The relaxosome protein MobC from Fusobacteriaceae posed a problem of mixed chemistry. Its largely helical binding site interleaved hydrophobic side chains with acidic and basic ones, so an antibody Fv had to cover nonpolar surface while accommodating charges of both signs. All structures and outcomes described here were computed by a predictive model, and real binding may differ.

Target sequence: MKNLSVRLNEEDYNILEIKSNALGVTKNEFIRRIIRLSVIDNIEDFNTNLKELLLLKRSLSNNINQLAKKGHNVEKFEEVKKELDELWESLNQ

Starting Fv: VH: QVQLVQSGAEVKKPGASVKVSCKASGYEFTSYNIHWVRQAPGQGLEWMGYIHPADGATKYNEKFRGKATMTSDTSASTAYMELSSLRSDDTAVYYCARDLFLKNALDYWGQGTTVTVSS VL: DIVMTQSPSTLSASVGDRVTITCKASQDIFFALAWYQQKPGKAPKLLISDARDLEYGVPSRFSGSGSGTEFTLTISSLQPDDFATYFCQQDLFNPFTFGQGTKLEIK

Numbering is sequential along each chain rather than by an antibody scheme. Binder residues carry VH or VL, and unprefixed residues belong to MobC. Each variant was compared with the reference, the best design up to that point.

## Trial 1: VH 54

VH A54->S was predicted to match the reference. In CDR-H2, alanine had only grazed target E78, whereas the serine hydroxyl hydrogen-bonded to it, and VH E28 also settled against E75. The new bond may merely have repaid the cost of displacing water, and the substitution was not retained.

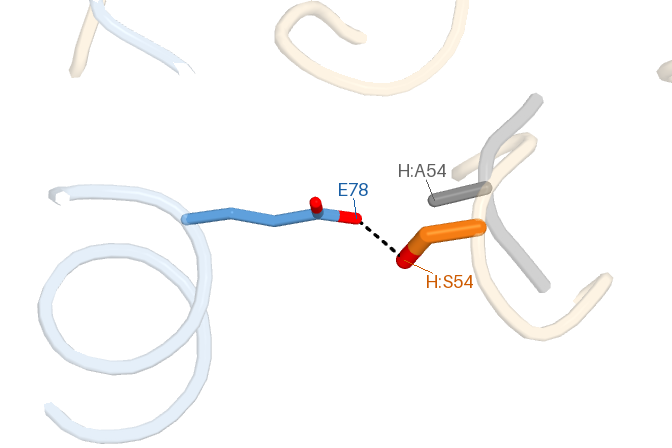
VH A54->S beside target E78, with the old side chain in gray, the new in orange and the target in blue. Dashes in these pictures mark polar contacts in a single prediction; a bond that most other predictions lack is treated as absent in the text.

## Trial 2: VH 101

With VH F101->L applied, binding was expected to fall. This CDR-H3 phenylalanine had lain against I64, V74, F77 and K81 while its backbone hydrogen-bonded to S61 and N65. The leucine variant could not be placed reliably, perhaps because its side chain fitted that largely nonpolar patch less well.

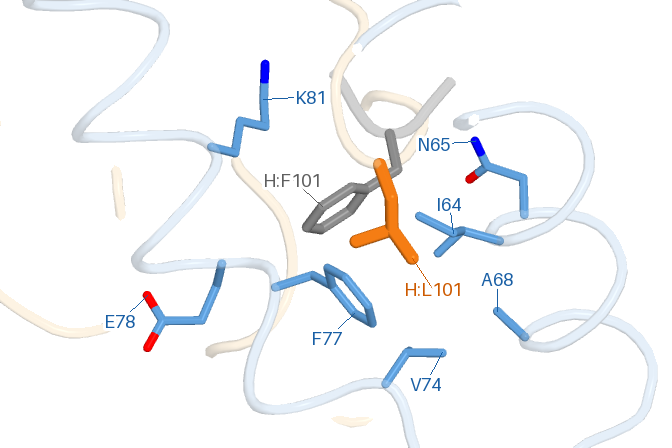
VH F101->L among target I64, V74, F77 and K81.

## Trial 3: VH 59 and 103

The computed verdict on VH K59->R with VH K103->L was reduced binding. The first lysine had formed a salt bridge with E89, and the second had rested on R58 and S61 while hydrogen-bonding to N62. No dependable complex emerged. Arginine preserves charge whereas leucine removes it, but this trial could not apportion the loss.

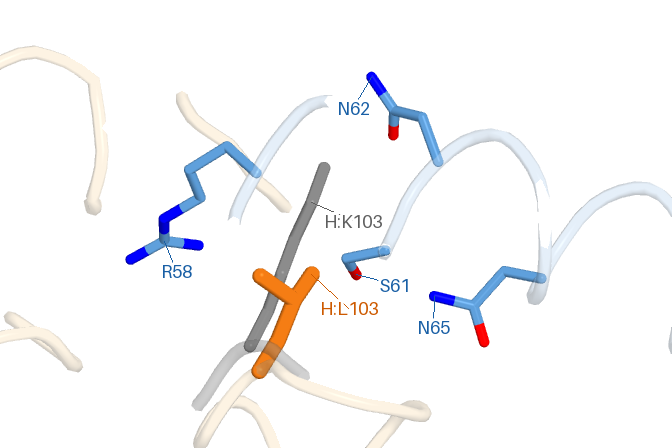
VH K103->L near target R58, S61, N62 and N65.

## Trial 4: VL 56

On this prediction, VL Y56->F made binding no different. The CDR-L2 tyrosine had leaned on K69, which phenylalanine only brushed. Neither the hydroxyl nor that contact appeared to contribute much, and the reference stood.

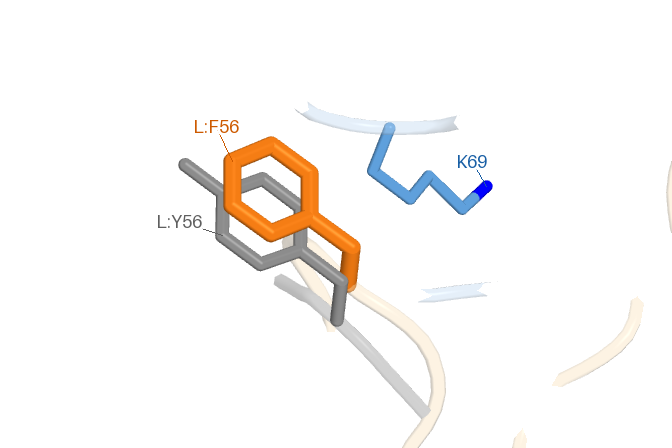
VL Y56->F beside target K69.

## Trial 5: VH 100

VH L100->F made the modelled Fv bind MobC less well. Leucine had sat against N65 from CDR-H3, and with phenylalanine the binding geometry became uncertain. A rigid aromatic ring may have been a poor match for the space that leucine occupied.

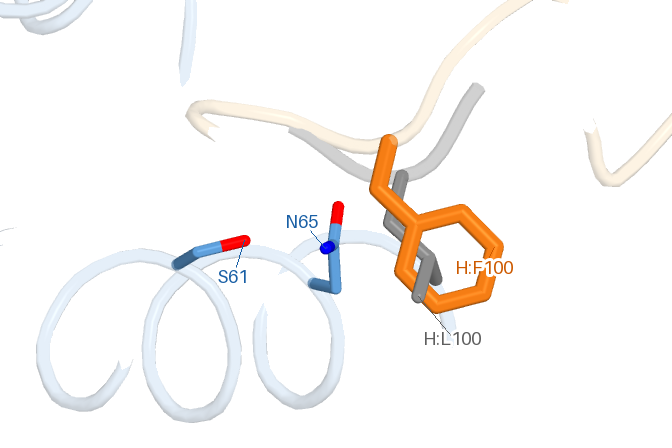
VH L100->F near target S61 and N65.

## Trial 6: VH 28 and 101

The pair VH E28->R and VH F101->I was predicted to perform on a par with the reference. In CDR-H1, arginine replaced a like-charge approach to E75 with packing on that residue and salt bridges to E75 and E78. Isoleucine preserved the backbone hydrogen bonds and the contacts with I64, V74 and K81, but did not reach F77.

Nearby, VH T30 and VH S31 gained hydrogen bonds to E78, while VH H52 lost its own and VH Y32 left V74. Gains and losses may have cancelled, and neither substitution was kept.

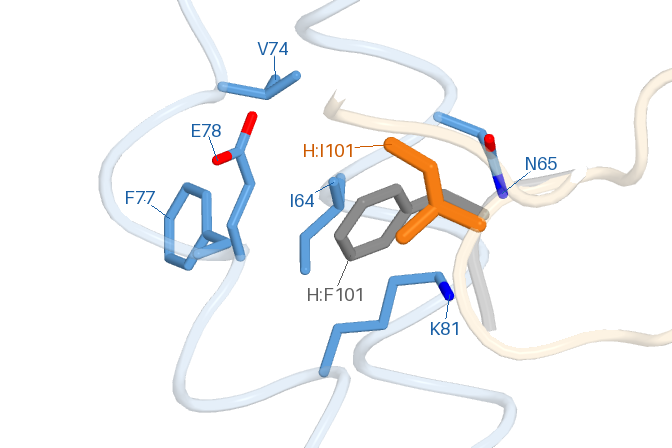
VH F101->I among target I64, V74, F77 and K81.

## Trial 7: VH 32 and 102

When VH Y32->S and VH L102->E were applied, predicted binding went down. Tyrosine had covered V74, and leucine had nestled among L60, S61, K81 and L84. The variant had no trustworthy placement. Removing an aromatic contact and pressing a carboxylate against leucines could each have been costly, but their effects were not separated.

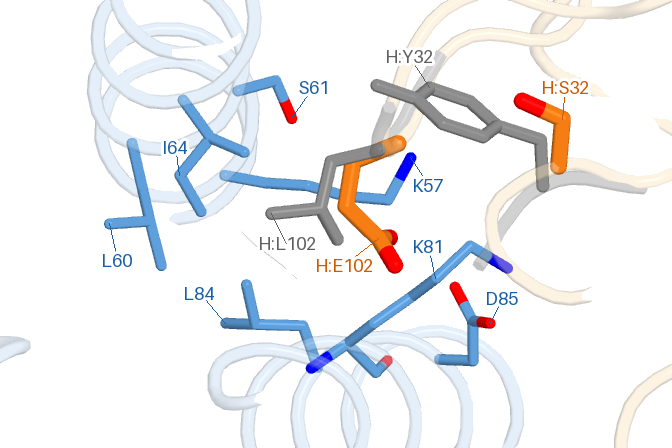
VH L102->E and VH Y32->S, shown with target L60, S61, K81 and L84.

## Trial 8: VH 28 and VL 31

For VH E28->Y with VL F31->Y, the modelled verdict was unchanged binding. The VH tyrosine removed the like charge near E75 and lay against N73 and E75. The VL tyrosine, in CDR-L1, touched L54, L55 and R58 just as phenylalanine had, suggesting that either ring could serve. The pair was not carried forward.

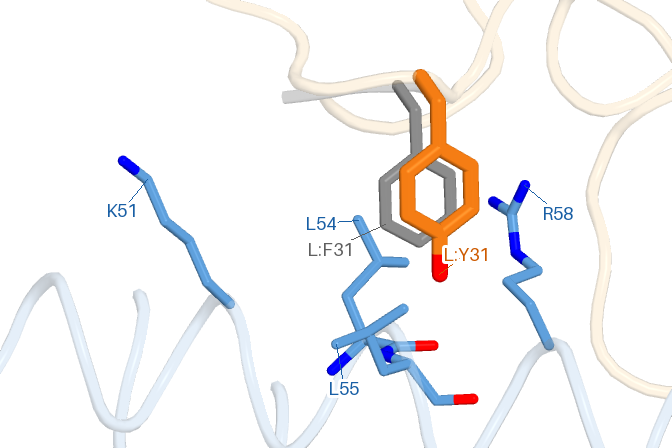
VL F31->Y against target K51, L54, L55 and R58.

## Trial 9: VH 100

According to the prediction, VH L100->T weakened binding. Where leucine had met N65, no contacts could be assigned with confidence to the smaller, more polar threonine. Together with the phenylalanine result, this suggested a preference for the size and shape of leucine.

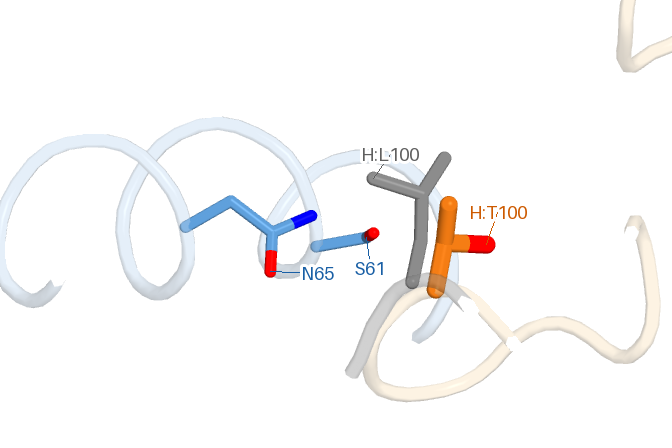
VH L100->T near target S61 and N65.

## Trial 10: VH 31

VH S31->N was expected to make the Fv a poorer binder. This CDR-H1 serine had only skirted V74, E75, E78 and K81, yet the asparagine variant lacked a well-defined complex. Such light contacts did not explain the result, although room for a larger side chain may have been limited.

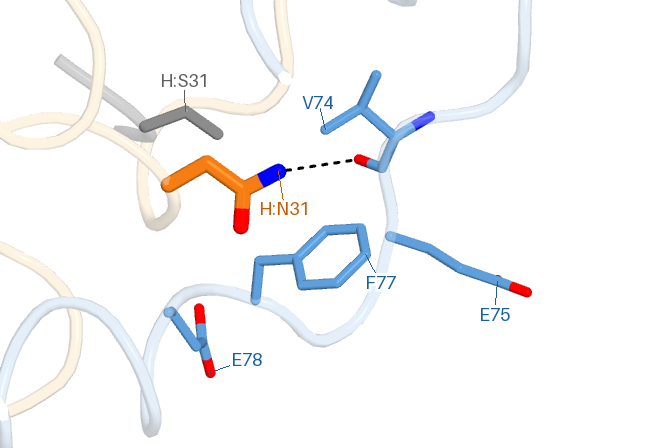
VH S31->N near target V74, E75, F77 and E78.

## Trial 11: VH 103

Alone, VH K103->L was predicted to underperform the reference. As in trial 3, the Fv could not be positioned with confidence, so this substitution sufficed for a loss without VH K59->R. Leucine might mimic the aliphatic stretch of lysine along R58 and S61, but its side chain could offer N62 no hydrogen bond.

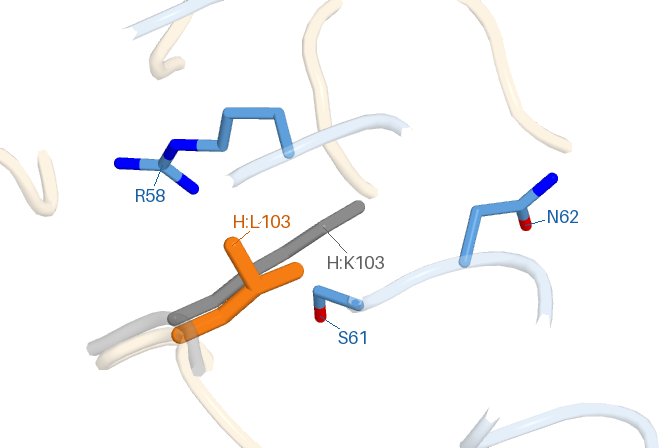
VH K103->L beside target R58, S61 and N62.

## Trial 12: VH 28

With VH E28->D in place, computed binding dropped. Glutamate had held a negative charge near E75, and aspartate kept that charge on a shorter side chain, perhaps less able to turn away. The modelled complex was too uncertain to confirm this explanation.

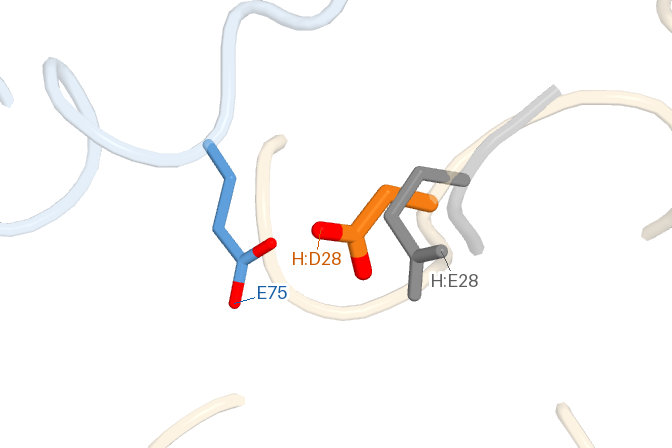
VH E28->D beside target E75.

## Trial 13: VH 52

The predicted verdict on VH H52->Y was improved binding. This CDR-H2 position gave up a hydrogen bond to E78 and instead packed against K81, whose methylene chain offers a suitable surface for an aromatic ring. E78 found new hydrogen-bond partners in VH T30 and the backbone of VH S31, while VH E28 came to rest on E75. The benefit may therefore have been spread across neighbouring loops. This variant became the reference.

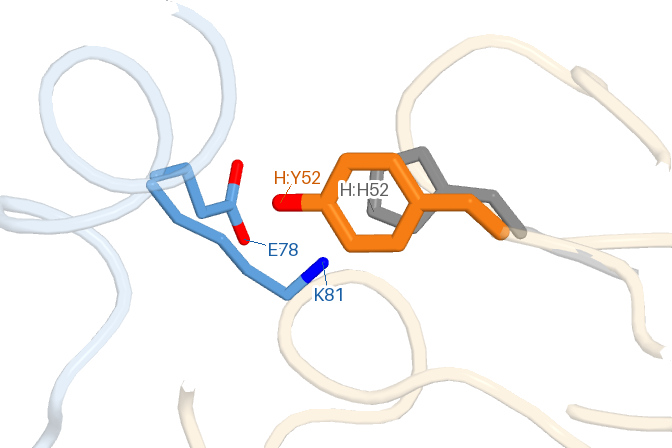
VH H52->Y beside target E78 and K81.

## Trial 14: VH 54 and 57

On this prediction, VH A54->S with VH A57->K made binding stronger. Neither alanine had engaged the target appreciably. Serine now hydrogen-bonded to E78 and K82, and lysine formed a salt bridge with E89. VH Y52 and VH D55 gained packing against K82, although the aspartate lost its salt bridge to that residue.

Serine alone had been neutral in trial 1, but that was before VH Y52 was present, so the gain could not be assigned to the lysine. Both substitutions were carried forward.

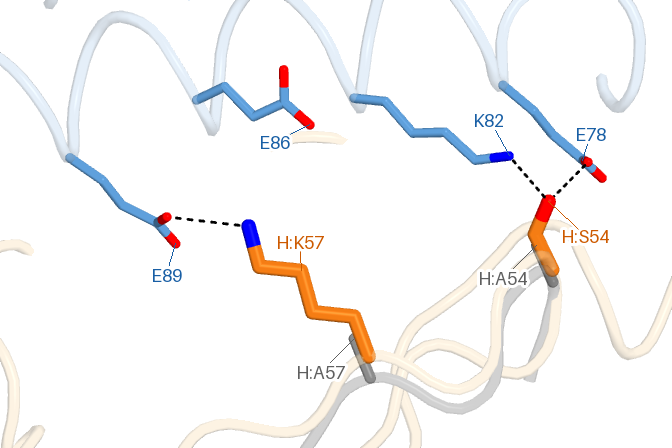
VH A54->S and VH A57->K facing target E78, K82, E86 and E89.

## Trial 15: VH 28 and 55

Together, VH E28->R and VH D55->Q made the Fv bind less well in the model. Arginine again exchanged the like charge near E75 for salt bridges to E75 and E78, and glutamine lay against K82 as aspartate had. VL D53 gained a hydrogen bond to N62.

However, VH T30 and the VH S31 backbone lost their bonds to E78, and VH Y52 parted from K82. These losses, or the removal of a negative charge beside K82, may have outweighed the new salt bridges. Neither substitution was adopted.

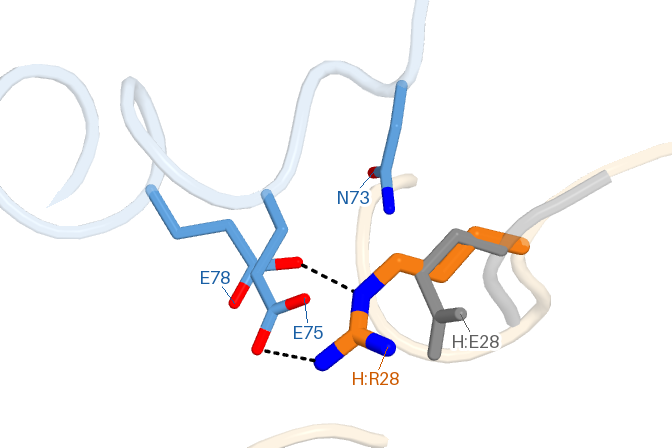
VH E28->R near target N73, E75 and E78.

## Trial 16: VL 52

VL R52->D was predicted to outperform the reference. The CDR-L2 arginine had made no lasting target contact, whereas aspartate formed a salt bridge with R58. That target residue also gained a salt bridge from VL D53 and a backbone hydrogen bond with VL D50, while losing its salt bridge to VL D91 and its packing with VH K103. VH L102 additionally reached K57. The charge reversal probably made the loop a better acidic partner for R58, and it was retained.

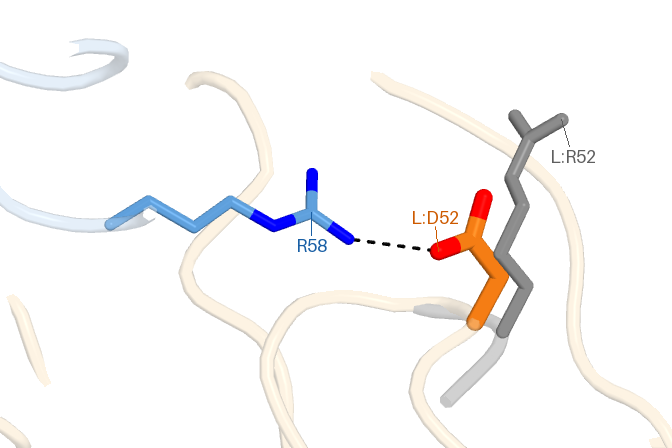
VL R52->D beside target R58.

## The resulting interface

The best design combined VH H52->Y, VH A54->S, VH A57->K and VL R52->D. It ranked far above the start in predicted binding, and its interface was modelled with confidence.

Final Fv: VH: QVQLVQSGAEVKKPGASVKVSCKASGYEFTSYNIHWVRQAPGQGLEWMGYIYPSDGKTKYNEKFRGKATMTSDTSASTAYMELSSLRSDDTAVYYCARDLFLKNALDYWGQGTTVTVSS VL: DIVMTQSPSTLSASVGDRVTITCKASQDIFFALAWYQQKPGKAPKLLISDADDLEYGVPSRFSGSGSGTEFTLTISSLQPDDFATYFCQQDLFNPFTFGQGTKLEIK

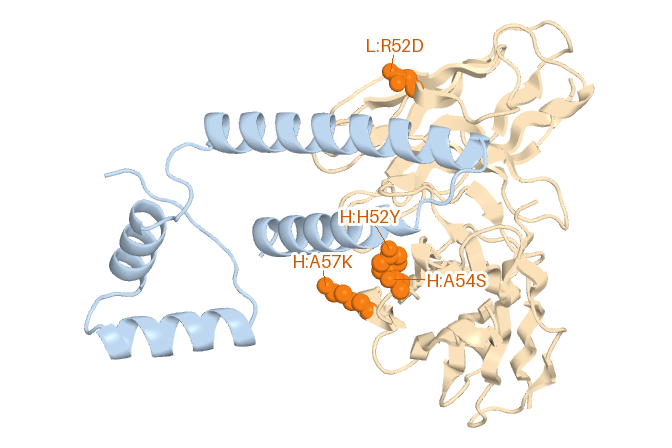
The final complex, with MobC in pale blue, the Fv in pale orange and the side chains that differ from the start as orange spheres.

The predictions favored a hydrophobic CDR-H3 centre, with VH L100 against N65, VH F101 on I64, V74 and F77, and VH L102 by L60 and L84, flanked by VH K103 bonding to N62. Isoleucine at VH 101 was tolerated, though tested only alongside another substitution. VL F30, VL F31, VL L92 and VL F93 extended the nonpolar cover over the surface around L54 and W88, but most of these positions went unvaried.

Around this centre, the predictions preferred an aromatic ring at VH 52 against K81 and K82, small hydroxyl residues facing E78, lysines at VH 57 and VH 59 opposite E89, and an acidic CDR-L2 around R58. They disfavored phenylalanine or threonine at VH 100, leucine at VH 101 or VH 103, asparagine at VH 31, aspartate at VH 28, and serine at VH 32 combined with glutamate at VH 102. Added salt bridges did not by themselves ensure better predicted binding, and had to be weighed against the neighbouring contacts that changed with them.